# Nanobody mutations at the surface of protocadherin gamma-A9

The target is a cadherin domain of human protocadherin gamma-A9.

Target sequence: AQRIYRVKVLENVPPGTWLLTATASDLDEGINGKVAYKFWKINEKQSLLFQLNENTGEISTAKSLDYEECSFYEMEIQAEDGGGLKGWTKVLISVEDVNDNRPEV

Starting nanobody, numbered sequentially along the chain: QVQLQESGGGLVQAGGSLRLSCTTSGFTSDDGGLSWFRQAPGEEREFVGRISKSGGITRYADSVKGRFTISRDNAKNTFYLQMNSLKTEDTAVYYCAAQSQYRPYPYWGQGTQVTVSS

The predicted pose of the binder on its target:
Amino acid sequence: AQRIYRVKVLENVPPGTWLLTATASDLDEGINGKVAYKFWKINEKQSLLFQLNENTGEISTAKSLDYEECSFYEMEIQAEDGGGLKGWTKVLISVEDVNDNRPEV
Amino acid sequence: QVQLQESGGGLVQAGGSLRLSCTTSGFTSDDGGLSWFRQAPGEEREFVGRISKSGGITRYADSVKGRFTISRDNAKNTFYLQMNSLKTEDTAVYYCAAQSQYRPYPYWGQGTQVTVSS
Repeated sequence: AQRIYRVKVLENVPPGTWLLTATASDLDEGINGKVAYKFWKINEKQSLLFQLNENTGEISTAKSLDYEECSFYEMEIQAEDGGGLKGWTKVLISVEDVNDNRPEV
Repeated sequence: QVQLQESGGGLVQAGGSLRLSCTTSGFTSDDGGLSWFRQAPGEEREFVGRISKSGGITRYADSVKGRFTISRDNAKNTFYLQMNSLKTEDTAVYYCAAQSQYRPYPYWGQGTQVTVSS
């Protein structure tokens, strides 16, 4: 079965906030060695809001999120090792409203 | 009980160096690692750099690449931000942040002031 990452994030976290790291160990395919990561299917809005490090698998915010624009994102990540073995995973990101999750000071 | 404590801030002349520390207790996030952010007065908190829990993955903001280095000491549960060739633009309160995919925002420290004078 496809591995699925599920992440919650507050809409106003600063750009650059880490969300998750996709790793070969999460793919159950024996991928090892040097791995390259890329977004497999991502729409234009998502590409402006999120960034993926192709070498590390880290996904982070690129801009502040706006719950009222969109509260949920779905994307797919491809990982490929040096031997051409490929794995795919799905990432689900739920955005939480600041008014519902006021940070403690 | 998650706690992060920054230390090592202070006044330094431009071109100088400073090392900040972030002592952690109460958790270790899965592949969340530790990030440094900074905030100058009147500005939003800005990403500085990040090291993974394992210590093998680092990433830096373009504005600090080549000048700042993040490292860790597992025995002391402490992460470091080595800041070299400091510029007046680096003046800010520096925060360490621990991140987890199970929490909608990072755990933040209290911050430590770095002031770079010309």

Every structure and binding outcome here is a prediction from a modeled interface, not a measurement.

## The loops around the target's W18 and T56

How would D31S with I57L change the nanobody's engagement with the target? Predicted engagement weakens greatly, so the starting sequence remains the working design. There, D31 in CDR1 rests against the target's W18, and I57 in CDR2 against its T56. The candidate has no reliable pose, and neither mutation can be blamed alone.

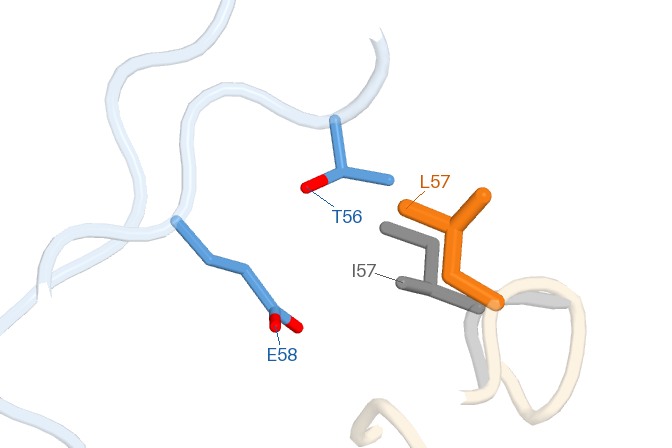
I57L is overlaid on the earlier pose near target T56 and E58, with the old side chain gray, the new one orange and target residues blue. Dashes in these pictures mark polar contacts in a single prediction; the text counts only contacts that most of the models share.

Does G32W with I57H improve complementarity at the interface? No, predicted binding is far worse, and the pair is dropped. G32 in CDR1 only grazes the target's W18, and the candidate cannot be placed with confidence. Tryptophan may crowd the loop, or polar histidine may suit the target's T56 less well than isoleucine.

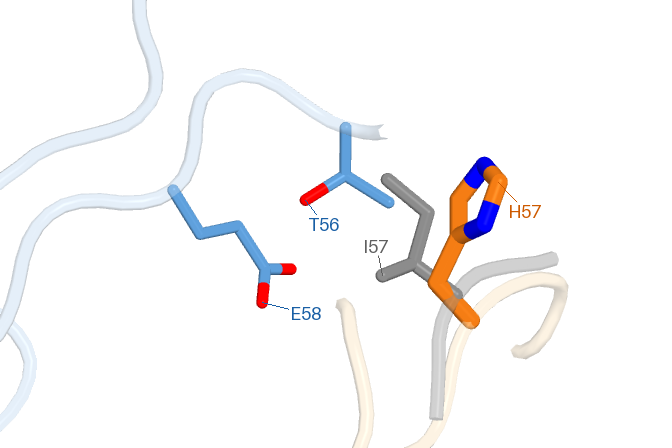
I57H is shown with target T56 and E58.

Is the effect of G32W with Q99L on affinity positive, negative or null? It is predicted to be strongly negative, and neither is kept. Q99 in CDR3 lies against the target's W18, and leucine removes its hydrogen-bonding amide. No dependable pose emerges. Both candidates carrying G32W fare badly, which makes its bulk a suspect without isolating it.

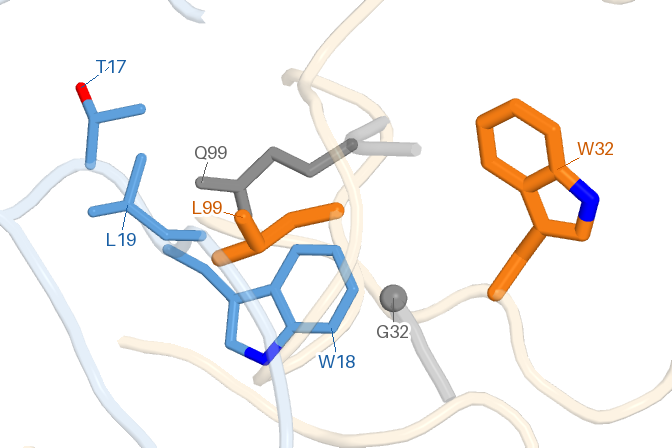
Q99L and G32W are overlaid on the earlier pose beside target T17, W18 and L19.

## CDR3 and neighboring CDR1

Is the candidate with S100D and Q101E worse at binding than the working design? Yes, it is predicted to be far worse and is set aside. The binder's S100 skims the target's W18, while Q101 brushes target residues Y5 to K8 and W18 to L20. Two adjacent acids may be costly to shield from water here, though no trustworthy pose confirms this.

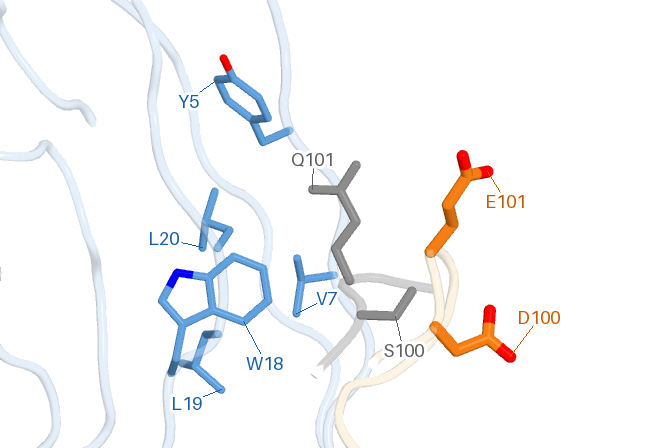
Q101E and S100D appear with target Y5, V7, W18, L19 and L20.

How would S100H alone change engagement? It weakens predicted engagement, so serine stays. The binder's light contact with target W18 gives way to an uncertain pose. A plausible inference is that this part of CDR3 needs a small side chain, even though it contributes little contact.

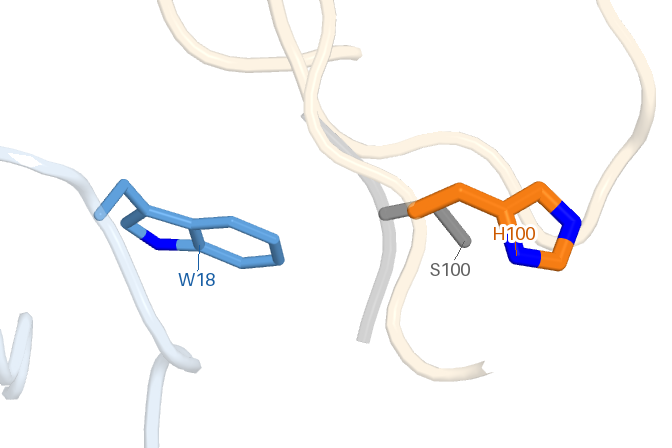
S100H is shown beside target W18.

Does D30S with Y105N improve the fit to the target? No, modeled binding worsens sharply, and the working design stands. D30 in CDR1 hardly reaches the target's W18, while Y105 in CDR3 leans on its L10. With no credible pose for the candidate, the contacts do not explain the size of the loss.

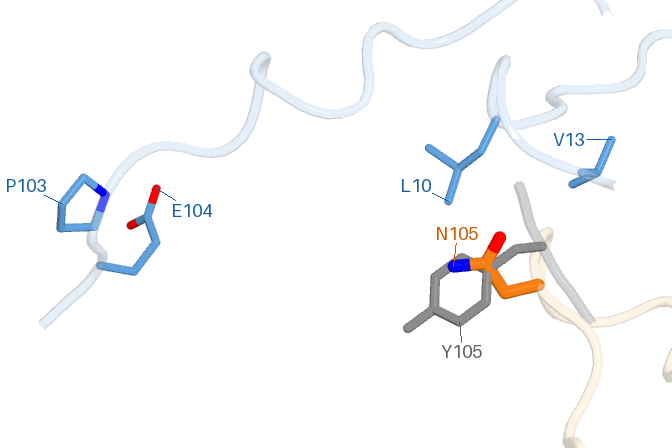
Y105N appears with target L10, V13, P103 and E104.

Is the effect of D31G with Y105V on affinity positive, negative or null? It is roughly null in the prediction, and neither is adopted. Both residues shrink, and their contacts, position 31 with target W18 and position 105 with target L10, fade to a light touch. Neither original side chain seems essential in this pose.

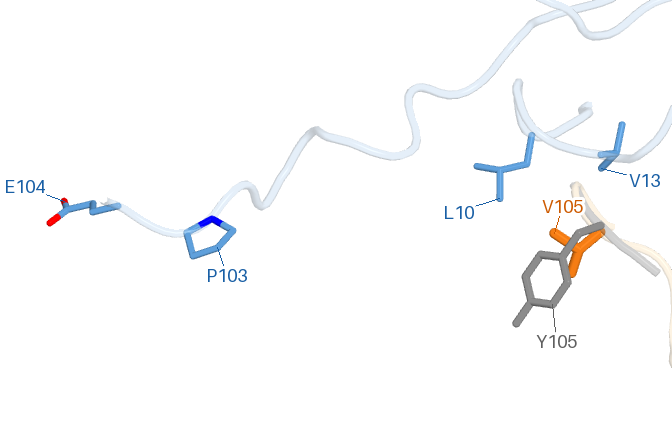
Y105V appears with target L10, V13, P103 and E104.

## CDR1 and CDR2 facing the target's W18 and E58

Is the candidate with D30T and R59Y a worse binder than the working design? Yes, its computed binding is far worse, and it is discarded. R59 in CDR2 forms a salt bridge with the target's E58 and a hydrogen bond to the backbone of its G16. No convincing pose remains. Losing that positive charge is a likely cause, although the peripheral D30T is not tested separately.

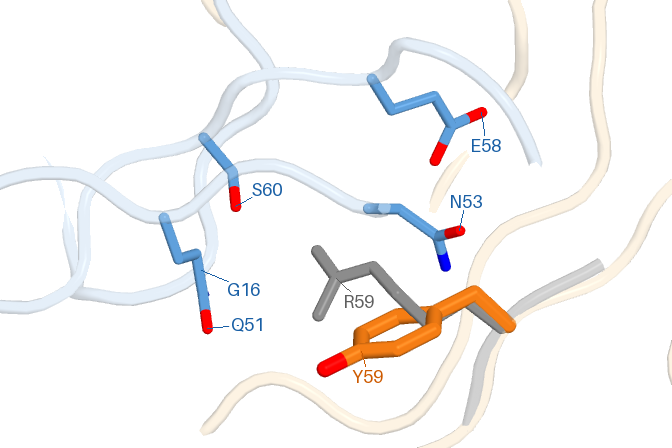
R59Y is overlaid on the earlier pose among target G16, Q51, N53, E58 and S60.

How would G33A with S52F change engagement? Predicted engagement strengthens, and both enter the working design. Neither G33 in CDR1 nor S52 in CDR2 holds a steady target contact. Now A33 meets the target's W18, and F52 lies against its W18 and E58. The added methyl group and aromatic ring probably cover the tryptophan better, though their contributions cannot be separated. The pose also shifts, adding hydrogen bonds from the binder's R50, Q99 and Q101 to the target backbone at G16, W18 and T21, respectively.

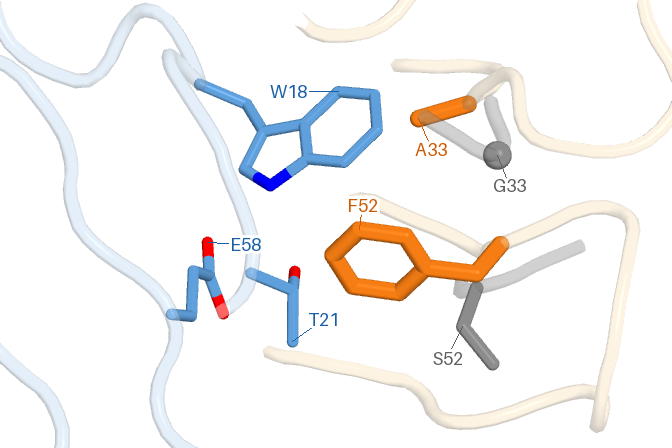
S52F and G33A are shown with target W18, T21 and E58.

## Along the target's strands

Does Q101R improve complementarity? No, predicted binding worsens, so glutamine stays. In the shifted pose, Q101 sits against the target's W18 and L20 and hydrogen-bonds to its T21 backbone. Arginine merely brushes target Y5 and W18. The binder's neighboring Y102 also loses its contact with target Y5 and its backbone bonds to K8 and L19, suggesting that glutamine helps hold this stretch of CDR3 in register.

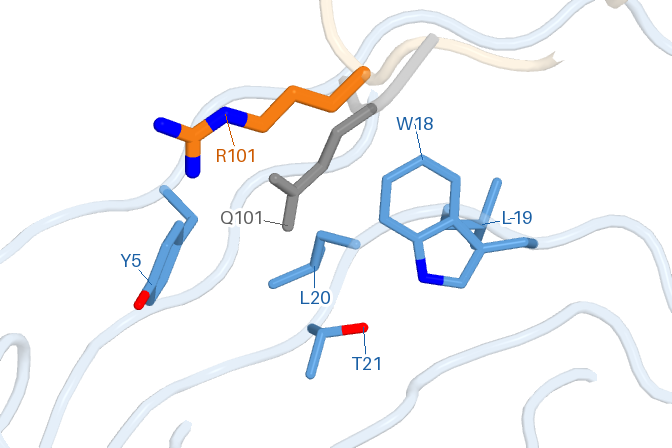
Q101R appears with target Y5, W18, L19, L20 and T21.

Is the effect of Y102F with Y105F on affinity positive, negative or null? The computed effect is about null, and both tyrosines stay. F102 loses contact with target R3 but keeps Y5, L20 and the backbone bonds to K8 and L19. F105 retains only target L10, giving up K8, V9 and the hydrogen bond to E96, while the binder's R59 gains packing against target E58. Both hydroxyl groups appear dispensable.

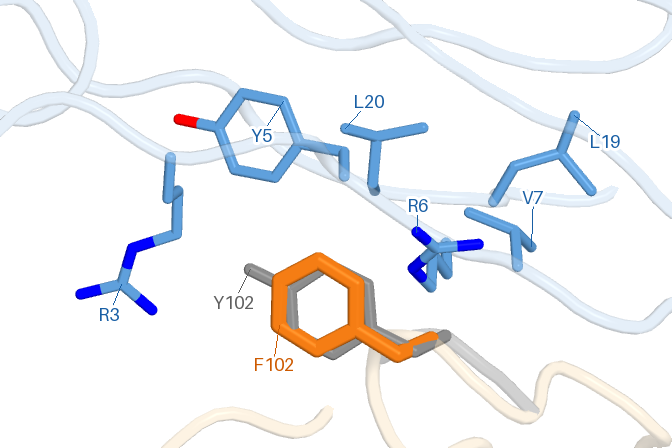
Y102F is shown with target R3, Y5, R6, V7, L19 and L20.

Is the candidate with R50Y and Y102F worse at binding than the working design? Yes, it is predicted to be far worse and is rejected. R50 in CDR2 hydrogen-bonds to the target's G16 backbone, lies along its W18 and forms a salt bridge with its E58. The candidate has no reliable pose. Since Y102F is tolerated in the previous pairing, losing arginine's reach and charge is the likelier cause.

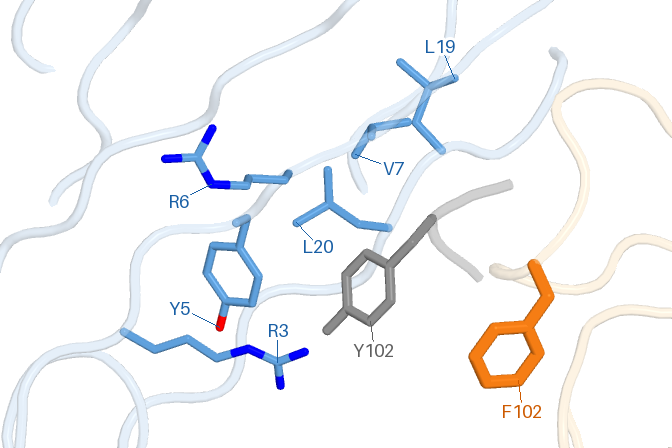
Y102F is overlaid on the earlier pose beside target R3, Y5, R6, V7, L19 and L20.

How would Q101W with Y102W change engagement? Modeled engagement weakens greatly, and neither is retained. The original residues flank the target's L20 and bond to its backbone at T21, K8 and L19. Two bulky indoles may prevent such a close approach, but the candidate's placement is too uncertain to tell.

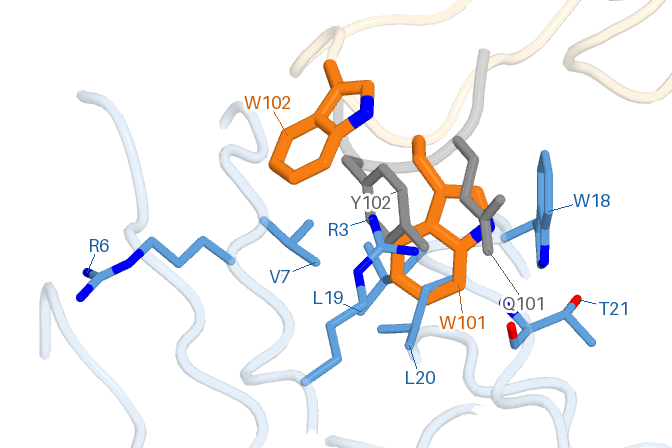
Q101W and Y102W are overlaid on the earlier pose with target R3, R6, V7, W18, L19, L20 and T21.

Does Q101F with Y105M improve the fit? No, predicted binding worsens, and the pair is left behind. F101 keeps target L20 but loses W18 and the bond to T21, while M105 contacts only target L10. The binder's Y102 again loses target Y5 and its backbone bonds to K8 and L19. The resemblance to Q101R points toward the missing glutamine.

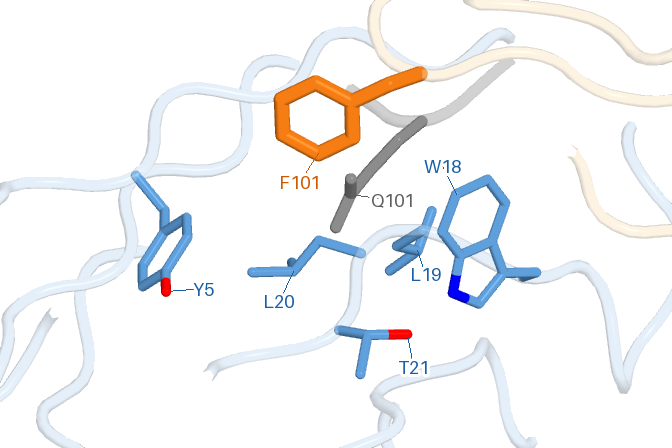
Q101F appears with target Y5, W18, L19, L20 and T21.

## Around the target's L10, P14 and E96

Is the effect of P104A with Y105N on affinity positive, negative or null? The predicted effect is positive, and both join the working design. P104 in CDR3 rests on target V7, K8, V9 and L19, but proline has no backbone NH to donate. A104 keeps the V9 and L19 contacts and forms a backbone hydrogen bond with K8.

N105 gives up tyrosine's contact with target K8, keeps V9, L10 and the hydrogen bond to E96, and adds one to the L10 backbone. The binder's P106 also reaches target V13. Closer backbone pairing may explain the gain, but the credit belongs to the pair: alongside D30S in the starting design, Y105N fares very differently.

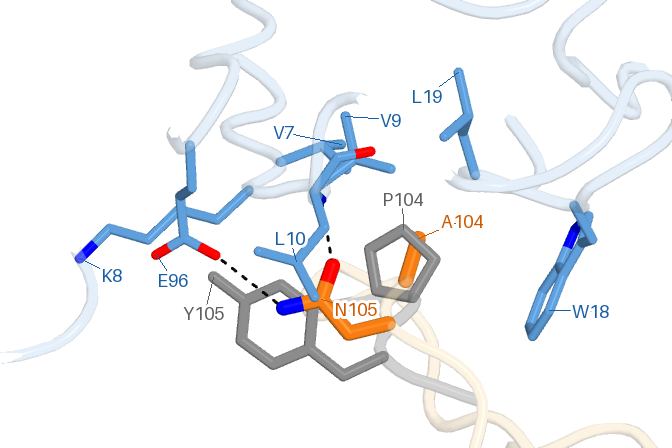
P104A and Y105N are shown with target V7, K8, V9, L10, W18, L19 and E96.

Is the candidate with A33W and N105V a worse binder than the working design? Yes, it is expected to bind far worse and is not kept. No dependable pose is found. Tryptophan may be too large where A33 meets the target's W18, and valine cannot make the side-chain hydrogen bonds of N105 to target L10 and E96. Valine is tolerated at 105 in an earlier setting, so crowding at 33 may matter more.

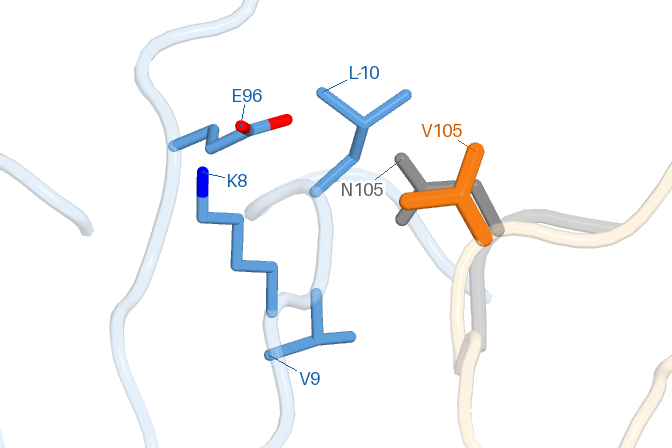
N105V appears with target K8, V9, L10 and E96.

How would P106L change engagement? It strengthens predicted engagement and is carried forward. Proline at this CDR3 position contacts only the target's V13, whereas leucine spans V13, P14 and T17, probably because its longer nonpolar side chain fits that loop better.

Nearby, the binder's Y102 gains target V7, R103 forms a salt bridge with target E96, and A104 adds a backbone bond with target L10. These gains apparently outweigh the lost contacts of the binder's F37, A104 and N105 with target G16, L19 and V9, respectively.

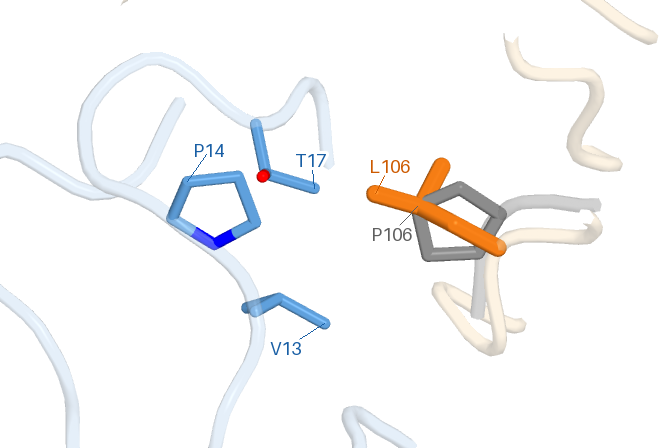
P106L is shown with target V13, P14 and T17.

Does D30S with R103D improve complementarity? No, predicted binding is essentially unchanged, and the working design stands. The binder's position 30 has no steady target contact either way. R103 pairs with the target's E96 but sits near its positively charged K8. Aspartate removes both the salt bridge and the likely repulsion, only grazing K8, and the binder's L106 slips off target P14. These effects may roughly cancel.

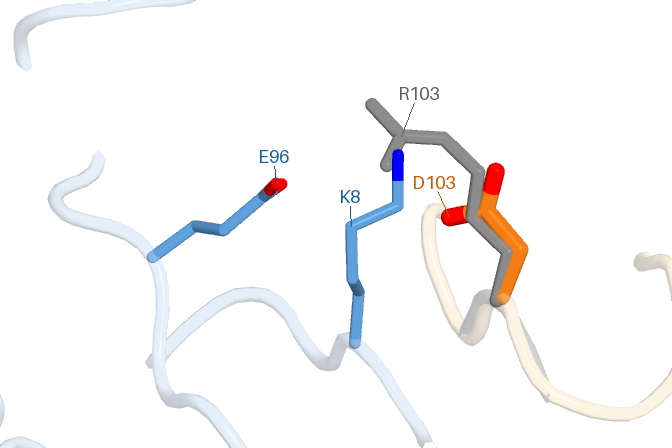
R103D appears with target K8 and E96.

## The interface as a whole

The best design carries G33A, S52F, P104A, Y105N and P106L. It is predicted to bind far better than the starting nanobody, with a confidently modeled interface.

Final sequence: QVQLQESGGGLVQAGGSLRLSCTTSGFTSDDGALSWFRQAPGEEREFVGRIFKSGGITRYADSVKGRFTISRDNAKNTFYLQMNSLKTEDTAVYYCAAQSQYRANLYWGQGTQVTVSS

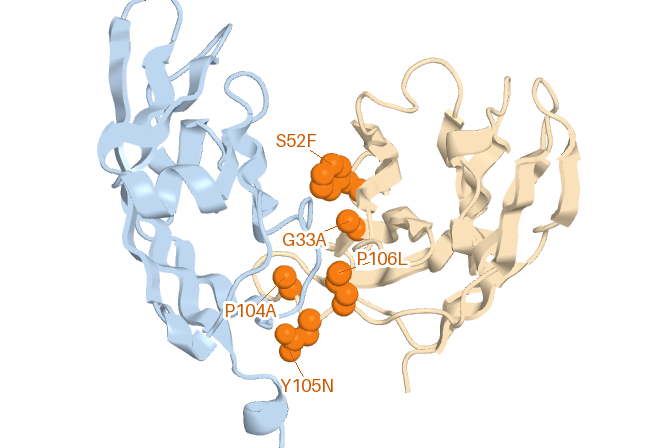
The whole final complex shows the target in pale blue and the binder in pale orange, with side chains that differ from the start as orange spheres.

The predictions favor a binder that surrounds the target's W18, using a small nonpolar residue at 33, an aromatic ring at 52, arginine at 50 and glutamines at 99 and 101. Those last three also hydrogen-bond to the target backbone, while arginine at 59 supplies the charge partner for target E58.

Along the strands, they favor CDR3 backbone pairing with target K8, L10 and L19. Tyrosine or phenylalanine suits binder position 102, and alanine at 104 works together with asparagine at 105, an otherwise fairly tolerant position. Leucine at 106 covers the target's V13, P14 and T17, with framework residues F37, R45 and W108 also meeting that P14. Charge at binder position 103 seems to matter little.

The predictions argue against replacing the binder's Q101 or putting histidine at 100. With less certainty, because the mutations come in pairs, they also disfavor tryptophan at 32, 33 or 102, adjacent acids at 100 and 101, substitutions of I57, and trading either CDR2 arginine for tyrosine.